# Shaping a minibinder against a UVR domain-containing protein

The target is a UVR domain-containing protein from a Verrucomicrobiota bacterium.

Target sequence: MRGAATGGNPILSLSLFQINDFEGVVRDTQRNLDLFTFVNEHTDREDFSWGLQQFRPYVLMMNTRAKASISLAQGKFADAIVEIERGREAIVDFLQQSNFPELVSKSAEIAFLDEWLEEVRAKRPLSKLEIMQREMETAIAKELYERAAELRDAIKLLKTQKQV

Starting binder: GLSKKELIDLFLERLVYYLNRAQAVAATDAEAFLEVYREAKAELREIAKKILPDNPELLVNFAYVLFRAIREMNGIPPTEEELADE

Predicted structure:
């Protein structure tokens, strides 16, 4: 019930993330992920396994949020998308390998990353090439074929400079 | 005196114990959640000091992140005390 009205998914608001200390969050969550690995390698207590490991998706999501936020603060949308995709896949892989693979479809962490990924993709600035491609498609739809040919030629020139 | 391995196992056993208690109350009683958090903080810090006397915060911060996870999943806003610990 909480969070529905404010654009504030509780996971999205995550204590406001210490908004400006993303490097601290990366450091702290990476230590947690390393400790999960250490526990798996150095204790025989199977009764702890899910009692602790069930929090791994949350820690992975927080680590991913911090890394992607650093990239976004630098304007590096493509890097942020890669970080979000990588973190999502790590959560899926972990749950699929667990005794509870059905949690993949129920994971609030995966749902958050999927929603955020769509948002980041939608906000990514179009490259010069992408803008020209979109303009050429518009010109064709409007039957402005001379303009479309100009854009086609300009796109070819930009591609020979190998800029993406 | 417990060995380092036995201390690590004790830390993990107590952490799971407190996380289970926190999960049991988190949806219905934010004040009880905070009491569990405070009790856990006190005990886990003392065990962590025996494991890593030079850097007990490494282990204590592991626990803080997990309590934060329970709080966030249940929509419990953080108190000033919890934010200061993070």
């Amino acid at each position: 019930m909480r969070g529905a009205a404010t654009g504030g998914n509780p996971i999205l608001s995550l204590s406001l993330f210490q908004i400006n200390d993303f490097e601290g969050v990366v450091r702290d969550t990476q230590r947690n992920l390393d400790l999960f690995t250490f526990v798996n390698e150095h204790t025989d207590r199977e009764d702890f396994s899910w009692g602790l490991q069930q929090f791994r998706p949350y820690v992975l999501m927080m680590n991913t949020r911090a890394k992607a936020s650093i990239s976004l603060a630098q304007g590096k949308f493509a890097d942020a998308i890669v970080e979000i995709e990588r973190g999502r896949e790590a959560i899926v892989d972990f749950l699929q390998q667990s005794n509870f693979p059905e949690l993949v479809s129920k994971s609030a962490e995966i749902a958050f990353l999927d929603e955020w990924l769509e948002e980041v993709r939608a906000k990514r600035p179009l490259s010069k090439l992408e803008i020209m491609q979109r303009e050429m498609e518009t010109a064709i739809a409007k039957e402005l074929y001379e303009r479309a040919a100009e854009l086609r030629d300009a796109i070819k020139l930009l591609k020979t400079q190998k800029q993406v | 005196g417990l060995s380092k391995k036995e201390l690590i196992d004790l830390f993990l056993e107590r952490l799971v114990y407190y996380l289970n208690r926190a999960q049991a109350v988190a949806a219905t009683d934010a004040e009880a959640f905070l009491e569990v958090y405070r009790e856990a903080k006190a005990e886990l810090r003392e065990i962590a000091k025996k494991i890593l006397p030079d850097n007990p915060e490494l282990l204590v911060n592991f626990a803080y992140v997990l309590f934060r996870a329970i709080r966030e999943m249940n929509g419990i806003p953080p108190t000033e005390e919890e934010l200061a610990d993070e």

Every structure and outcome here comes from computational prediction, with nothing measured at the bench.

## Step 1

Provided I8→L + L15→Y + P77→S are present, the binder's hold is predicted to loosen sharply. In the parent (the best design so far), I8 rests against target F38 and L15 against target L52, while P77 makes no steady contact. The variant cannot be placed reliably. Tyrosine may fit poorly into leucine's nonpolar spot, but its effect is not isolated.

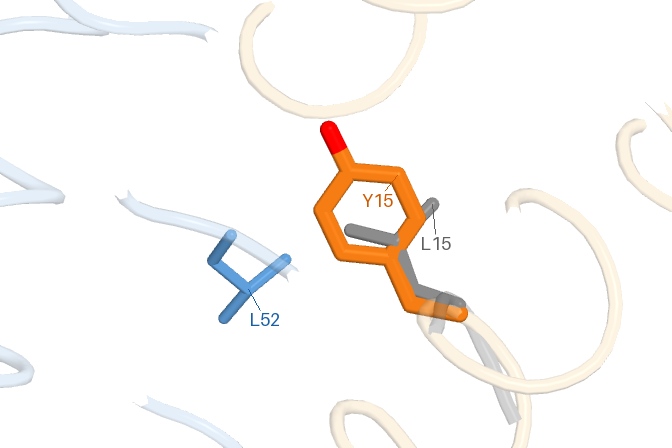
L15→Y laid onto the parent's pose, with the old side chain gray, the new one orange and target L52 blue. Throughout, dashed lines are the polar contacts of just the one model drawn; the description keeps to bonds found in a majority of the models.

## Step 2

The change is D9→E + L66→F + E86→A, and the predicted hold is looser. The longer binder E9 hydrogen-bonds to target T43, and binder F66 reaches target F36 and L52 as well as F55. However, the binder moves, its M73 leaves target F55, and position 86 stops grazing target S15. New contacts need not add up to a better interface.

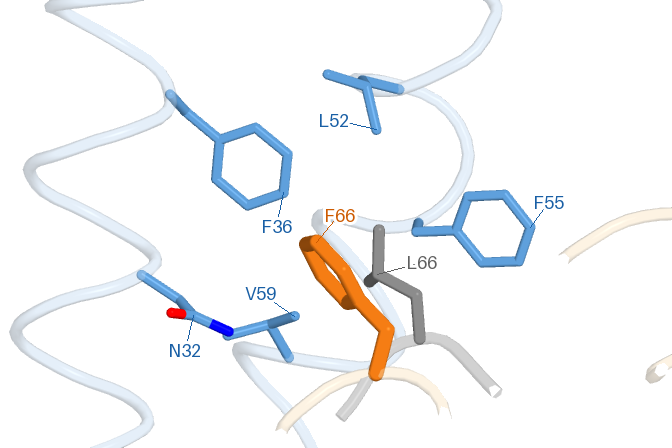
L66→F among target N32, F36, L52, F55 and V59.

## Step 3

The binder with E13→R + M73→L is predicted to be comparable to the parent. Binder position 13 touches target F48 with either charge, perhaps because both side chains offer a hydrocarbon stem. Binder L73 gives up methionine's contact with target F55 and only brushes E109. The starting design remains the parent.

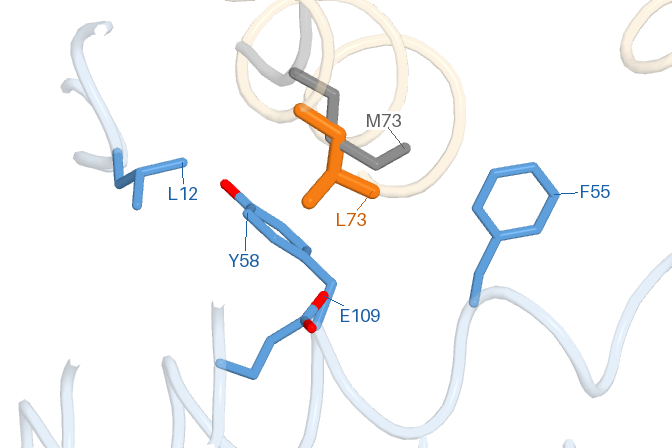
M73→L with target L12, F55, Y58 and E109.

## Step 4

With F62→I + L66→F + E72→R present, the hold is expected to loosen greatly. The parent's F62 lies against target N32, L35 and F36, and its E72 hydrogen-bonds to target S15 and touches Y58. The variant has no dependable placement. Losing the ring at 62, adding one at 66 or reversing the charge at 72 could each contribute.

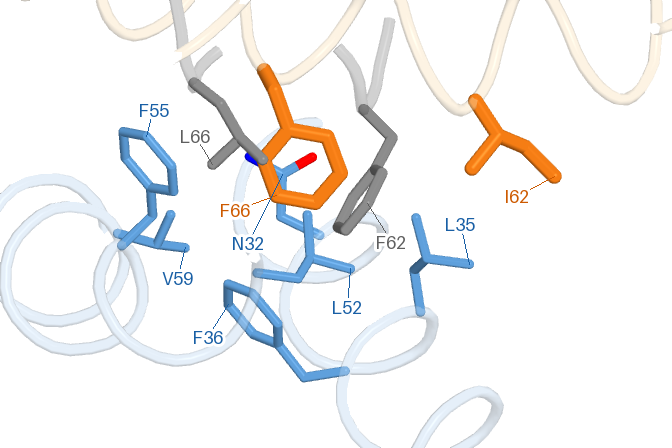
L66→F and F62→I near target N32, L35, F36, L52 and F55.

## Step 5

Making D9→W + L15→R + A69→V leaves the predicted hold much looser. In the parent, D9 skims target T43 and F48, L15 meets target L52, and A69 faces target F55 and Y58. A charge beside target L52 could be costly, as could a bulky tryptophan at 9, but no trustworthy complex emerges to settle it.

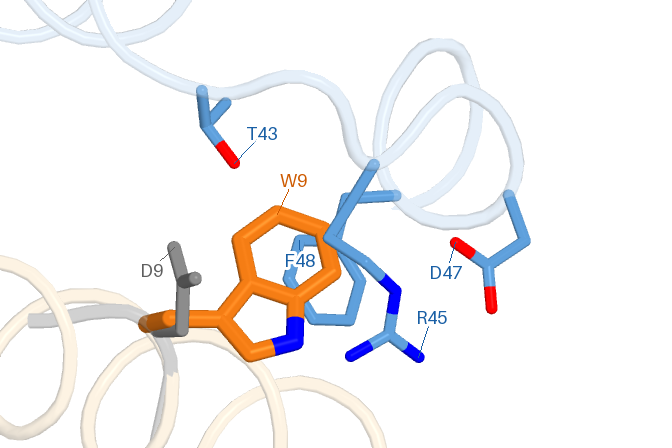
D9→W laid onto the parent's pose beside target T43, R45, D47 and F48.

## Step 6

The binder with S3→T + L52→K + A69→V is a far stronger predicted hit than the parent. Binder positions 3 and 52 sit in loops without steady target contact. On helix 3, V69 keeps alanine's partners, target F55 and Y58, and plausibly fills the space by their rings better, though it is not tested alone.

The binder also resettles. Its K5 gains a salt bridge to target D44, and its I8 and L12 reach target H42 and T43, respectively, while its L58 leaves target R31 and its F62 leaves target N32. This design becomes the parent.

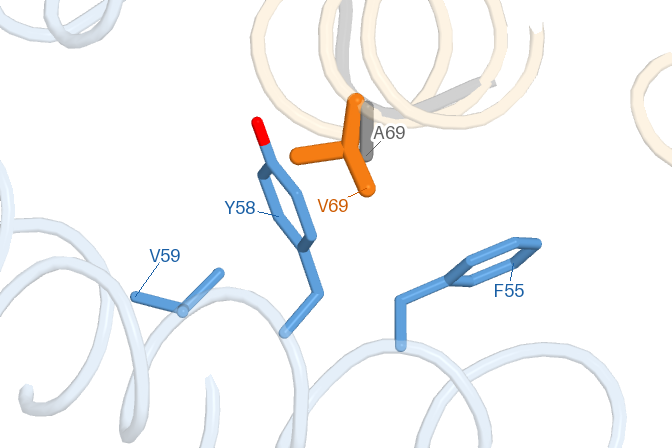
A69→V by target F55, Y58 and V59, with the old binder laid onto the new pose.

## Step 7

Provided L59→Y + N61→E + F62→M are present, the modelled hold loosens sharply. Binder E61 gains a salt bridge to target R31, but binder Y59 hardly reaches target F38. Where binder F62 nestles among target L35, F36, V39 and L52, methionine meets only R31 and L35. The binder moves and loses its bridge to target D44. A flexible chain may be a poor substitute for the ring in this hydrophobic patch.

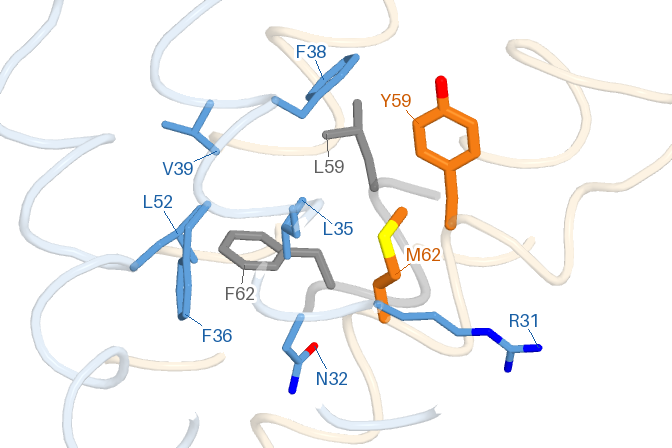
F62→M and L59→Y with target R31, L35, F36, F38, V39 and L52.

## Step 8

The change is L12→M + L66→F + R68→M, and the predicted hold is far looser. Binder M12 keeps target F48 and L52 but loses V39 and T43. Binder M68 drops arginine's contacts with target I11 and L12, including a hydrogen bond to the I11 backbone. In the altered pose, binder F66 finds no new partners to offset these losses.

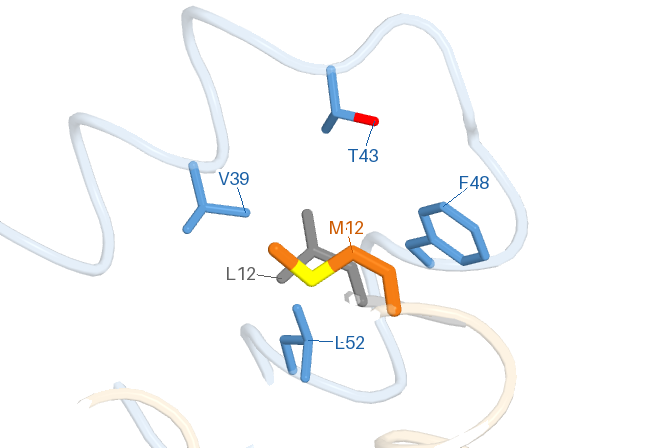
Binder L12→M among target V39, T43, F48 and L52.

## Step 9

The binder with L12→A + F62→N + E72→Q is a much weaker predicted hit than the parent, with no reliable docking. The parent's L12 and F62 both cover target V39 and L52, so shrinking one and making the other polar probably strips away central hydrophobic contact. Binder position 72 also loses the charge on a side chain that hydrogen-bonds to target Y58 and the L14 backbone.

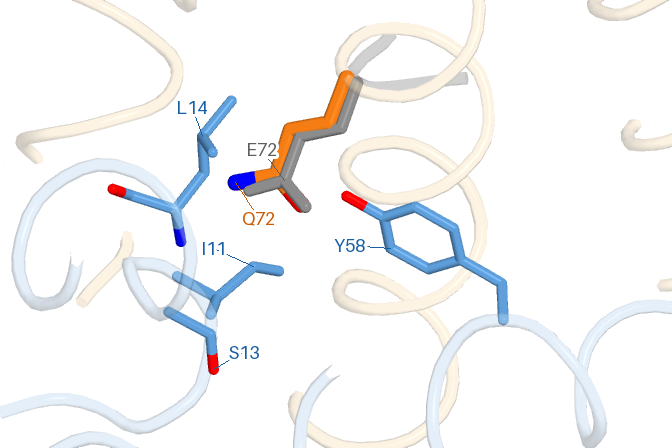
E72→Q laid onto the parent's pose near target I11, S13, L14 and Y58.

## Step 10

With Q23→V + L66→W + R68→N present, the hold is predicted to stay about the same. Binder V23 still touches target F55. Binder W66 spreads across target L35, F36, V39, L52 and F55 and hydrogen-bonds to the L52 backbone. Meanwhile, binder N68 loses target I11, and the repositioned helix 1 gives up contacts with target H42 and T43. Gains and losses may cancel, and the parent stays.

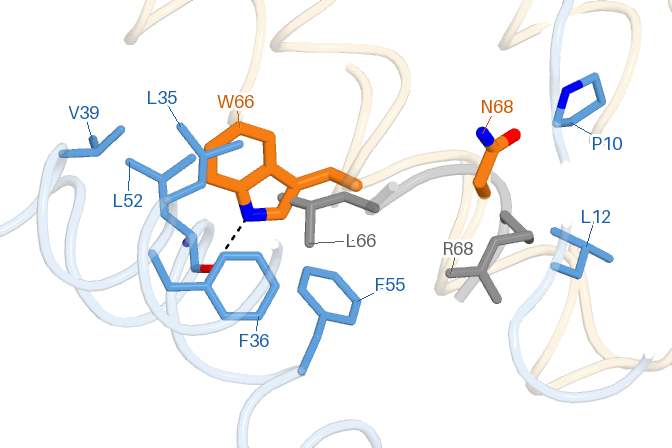
L66→W and R68→N with target L12, L35, F36, V39, L52 and F55.

## Step 11

Making L15→W + R68→D + I70→R leaves the predicted hold much looser. The parent's L15 and I70 touch target L52 and F55, respectively, and its R68 bonds to the target I11 backbone. With no credible complex, the explanation is inferred: tryptophan may crowd its site, arginine brings charge to a nonpolar contact, and aspartate cannot donate a hydrogen bond as arginine does.

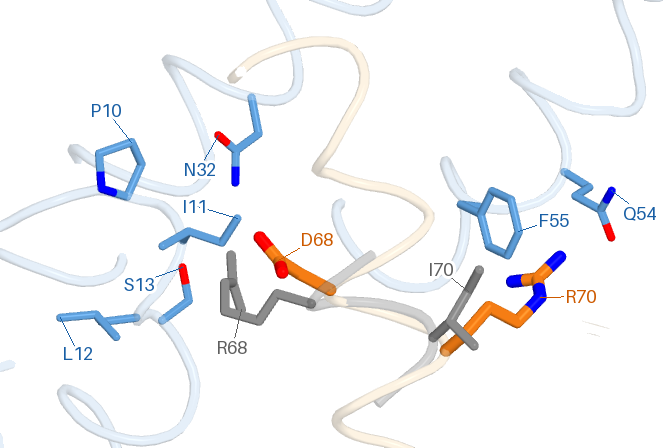
R68→D and I70→R laid onto the parent's pose near target I11, L12, Q54 and F55.

## Step 12

The binder with E13→N + L58→Q + L59→Y is a far weaker predicted hit than the parent. Binder N13 still touches target F48, and binder Y59 still meets target F38. The polar binder Q58, however, lets go of target L35, and the salt bridge to target D44 breaks as the binder moves. These losses may contribute, though they do not clearly explain so large a drop.

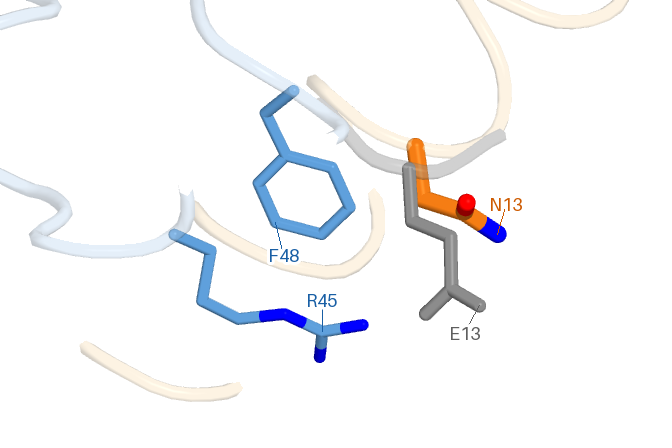
E13→N beside target R45 and F48.

## Step 13

Provided V16→W + F62→I + R68→L are present, the hold is expected to loosen greatly. The parent's compact V16 sits against target F48, G51 and L52, where tryptophan may lack room. The other replacements remove the ring at 62 and the hydrogen-bonding group at 68. The variant finds no convincing placement, and the causes cannot be separated.

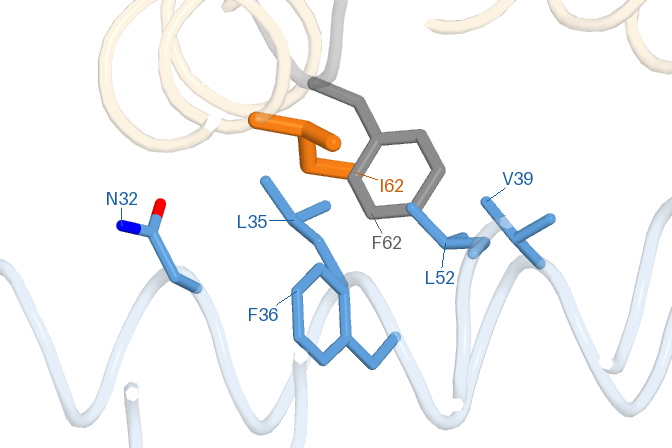
F62→I among target N32, L35, F36, V39 and L52.

## Step 14

The change is I8→F + L15→V + M73→Q, and the predicted hold is far looser. Binder position 8 trades target H42 for F38, binder V15 keeps target L52, and binder Q73 retains target Y58 but loses F55. The accompanying movement pulls binder L12, L59 and F62 off target T43, F38 and V39, respectively, suggesting that the cost spreads beyond the replaced sites.

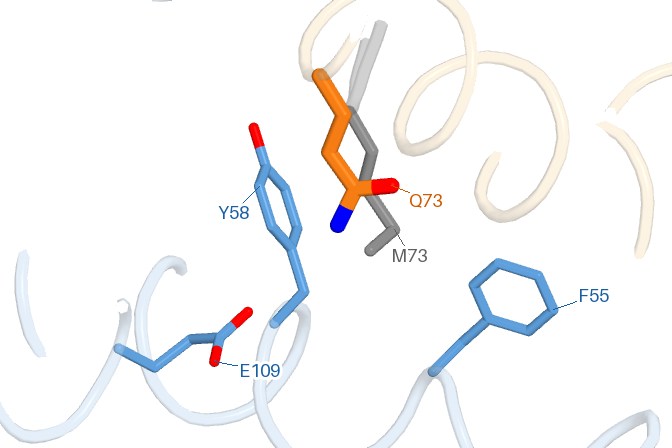
M73→Q with target F55, Y58 and E109.

## Step 15

The binder with V60→I + N61→E + L66→V is a stronger predicted hit than the parent. Whereas binder N61 only grazes target L35, glutamate lies along L35 and R31 and pairs with the arginine's positive charge. The smaller binder V66 keeps target F36 and F55 while releasing L52, and binder I60 has no steady contact.

The salt bridge plausibly helps, although it is not isolated and does not rescue step 7, where binder F62 is also replaced. All three replacements carry forward.

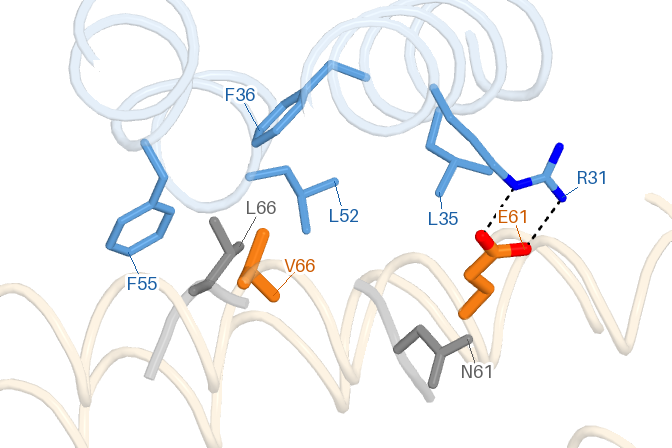
L66→V and N61→E with target R31, L35, F36, L52 and F55.

## Step 16

With K4→N + L58→K present, the hold is predicted to tighten. Binder position 4 has no steady target contact before or after. Binder K58 touches target L35 and F38 just as leucine does, presumably through its long hydrocarbon stem. The contacts do not explain the gain, but both replacements join the parent.

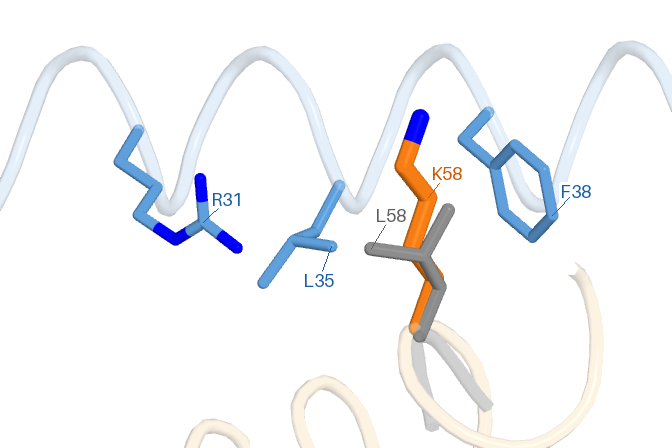
L58→K beside target R31, L35 and F38.

## Step 17

Making Q23→D + F62→E leaves the predicted hold much looser. Binder D23 stays against target F55, but binder E62 abandons target F36, V39 and L52, touching only R31 and L35. The binder slides, losing its bridge to target D44 and its L12 contact with target F48. A carboxylate is costly to bury and probably suits this oily patch poorly.

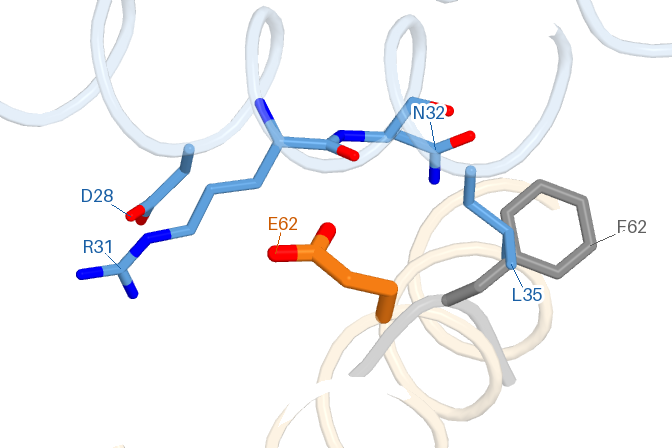
F62→E near target D28, R31, N32 and L35, with the old binder laid onto the new pose.

## Step 18

The binder with L12→W + F62→Y + E72→I is a far weaker predicted hit than the parent. In the rearranged complex, binder W12 loses target V39 and T43, binder Y62 also loses V39, and binder I72 cannot keep glutamate's hydrogen bond to target Y58. Retaining a ring at 62 is not enough in this company, and the parent stays.

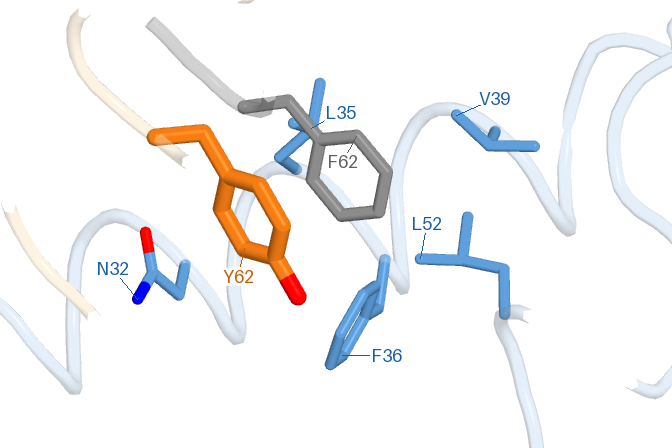
F62→Y among target N32, L35, F36, V39 and L52.

## The final design

The best design comes from step 16 and carries S3→T + K4→N + L52→K + L58→K + V60→I + N61→E + L66→V + A69→V. It is predicted to bind far better than the start, with a confidently modelled interface.

Final binder: GLTNKELIDLFLERLVYYLNRAQAVAATDAEAFLEVYREAKAELREIAKKIKPDNPEKLIEFAYVVFRVIREMNGIPPTEEELADE

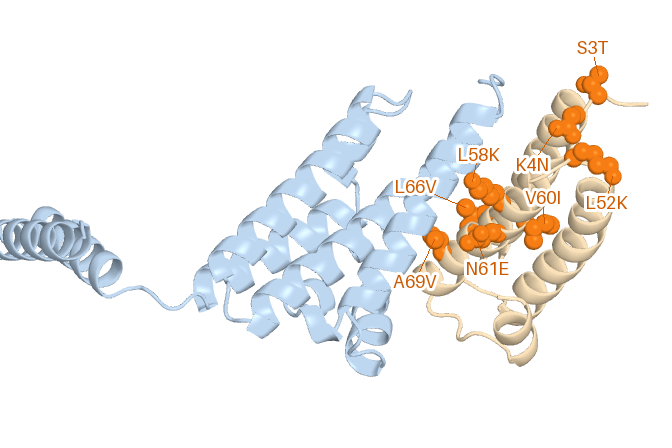
The whole final complex, with the target pale blue, the binder pale orange and side chains that differ from the start as orange spheres.

## What this target wants from a binder

The predictions favor a hydrophobic face built from binder helices 1 and 3. At its center, binder F62 meets target L35, F36, V39 and L52, while binder L12, L15 and V16 cover the surface around target F48 and L52. Every variant replacing one of these fares far worse, though always alongside other replacements, so phenylalanine at 62 and these aliphatic residues on helix 1 are the best-supported choices.

Around target F55 and Y58, the favored design uses compact nonpolar side chains: binder V66, V69 and I70. Extra bulk at 66 brings no net benefit in the combinations tried, even when it adds contacts.

Polar partners border this face. Binder K5 pairs with target D44 and binder E61 with target R31, while binder D9 and E72 hydrogen-bond to target T43 and Y58, respectively. Binder position 13 can tolerate a charge reversal, and 58 accepts lysine.

The predictions argue against charged or polar residues in the hydrophobic center, large aromatics at binder positions 12, 15 and 16, tyrosine at 59, and giving up E72. They favor judging each new contact together with whatever the rest of the binder loses to make it.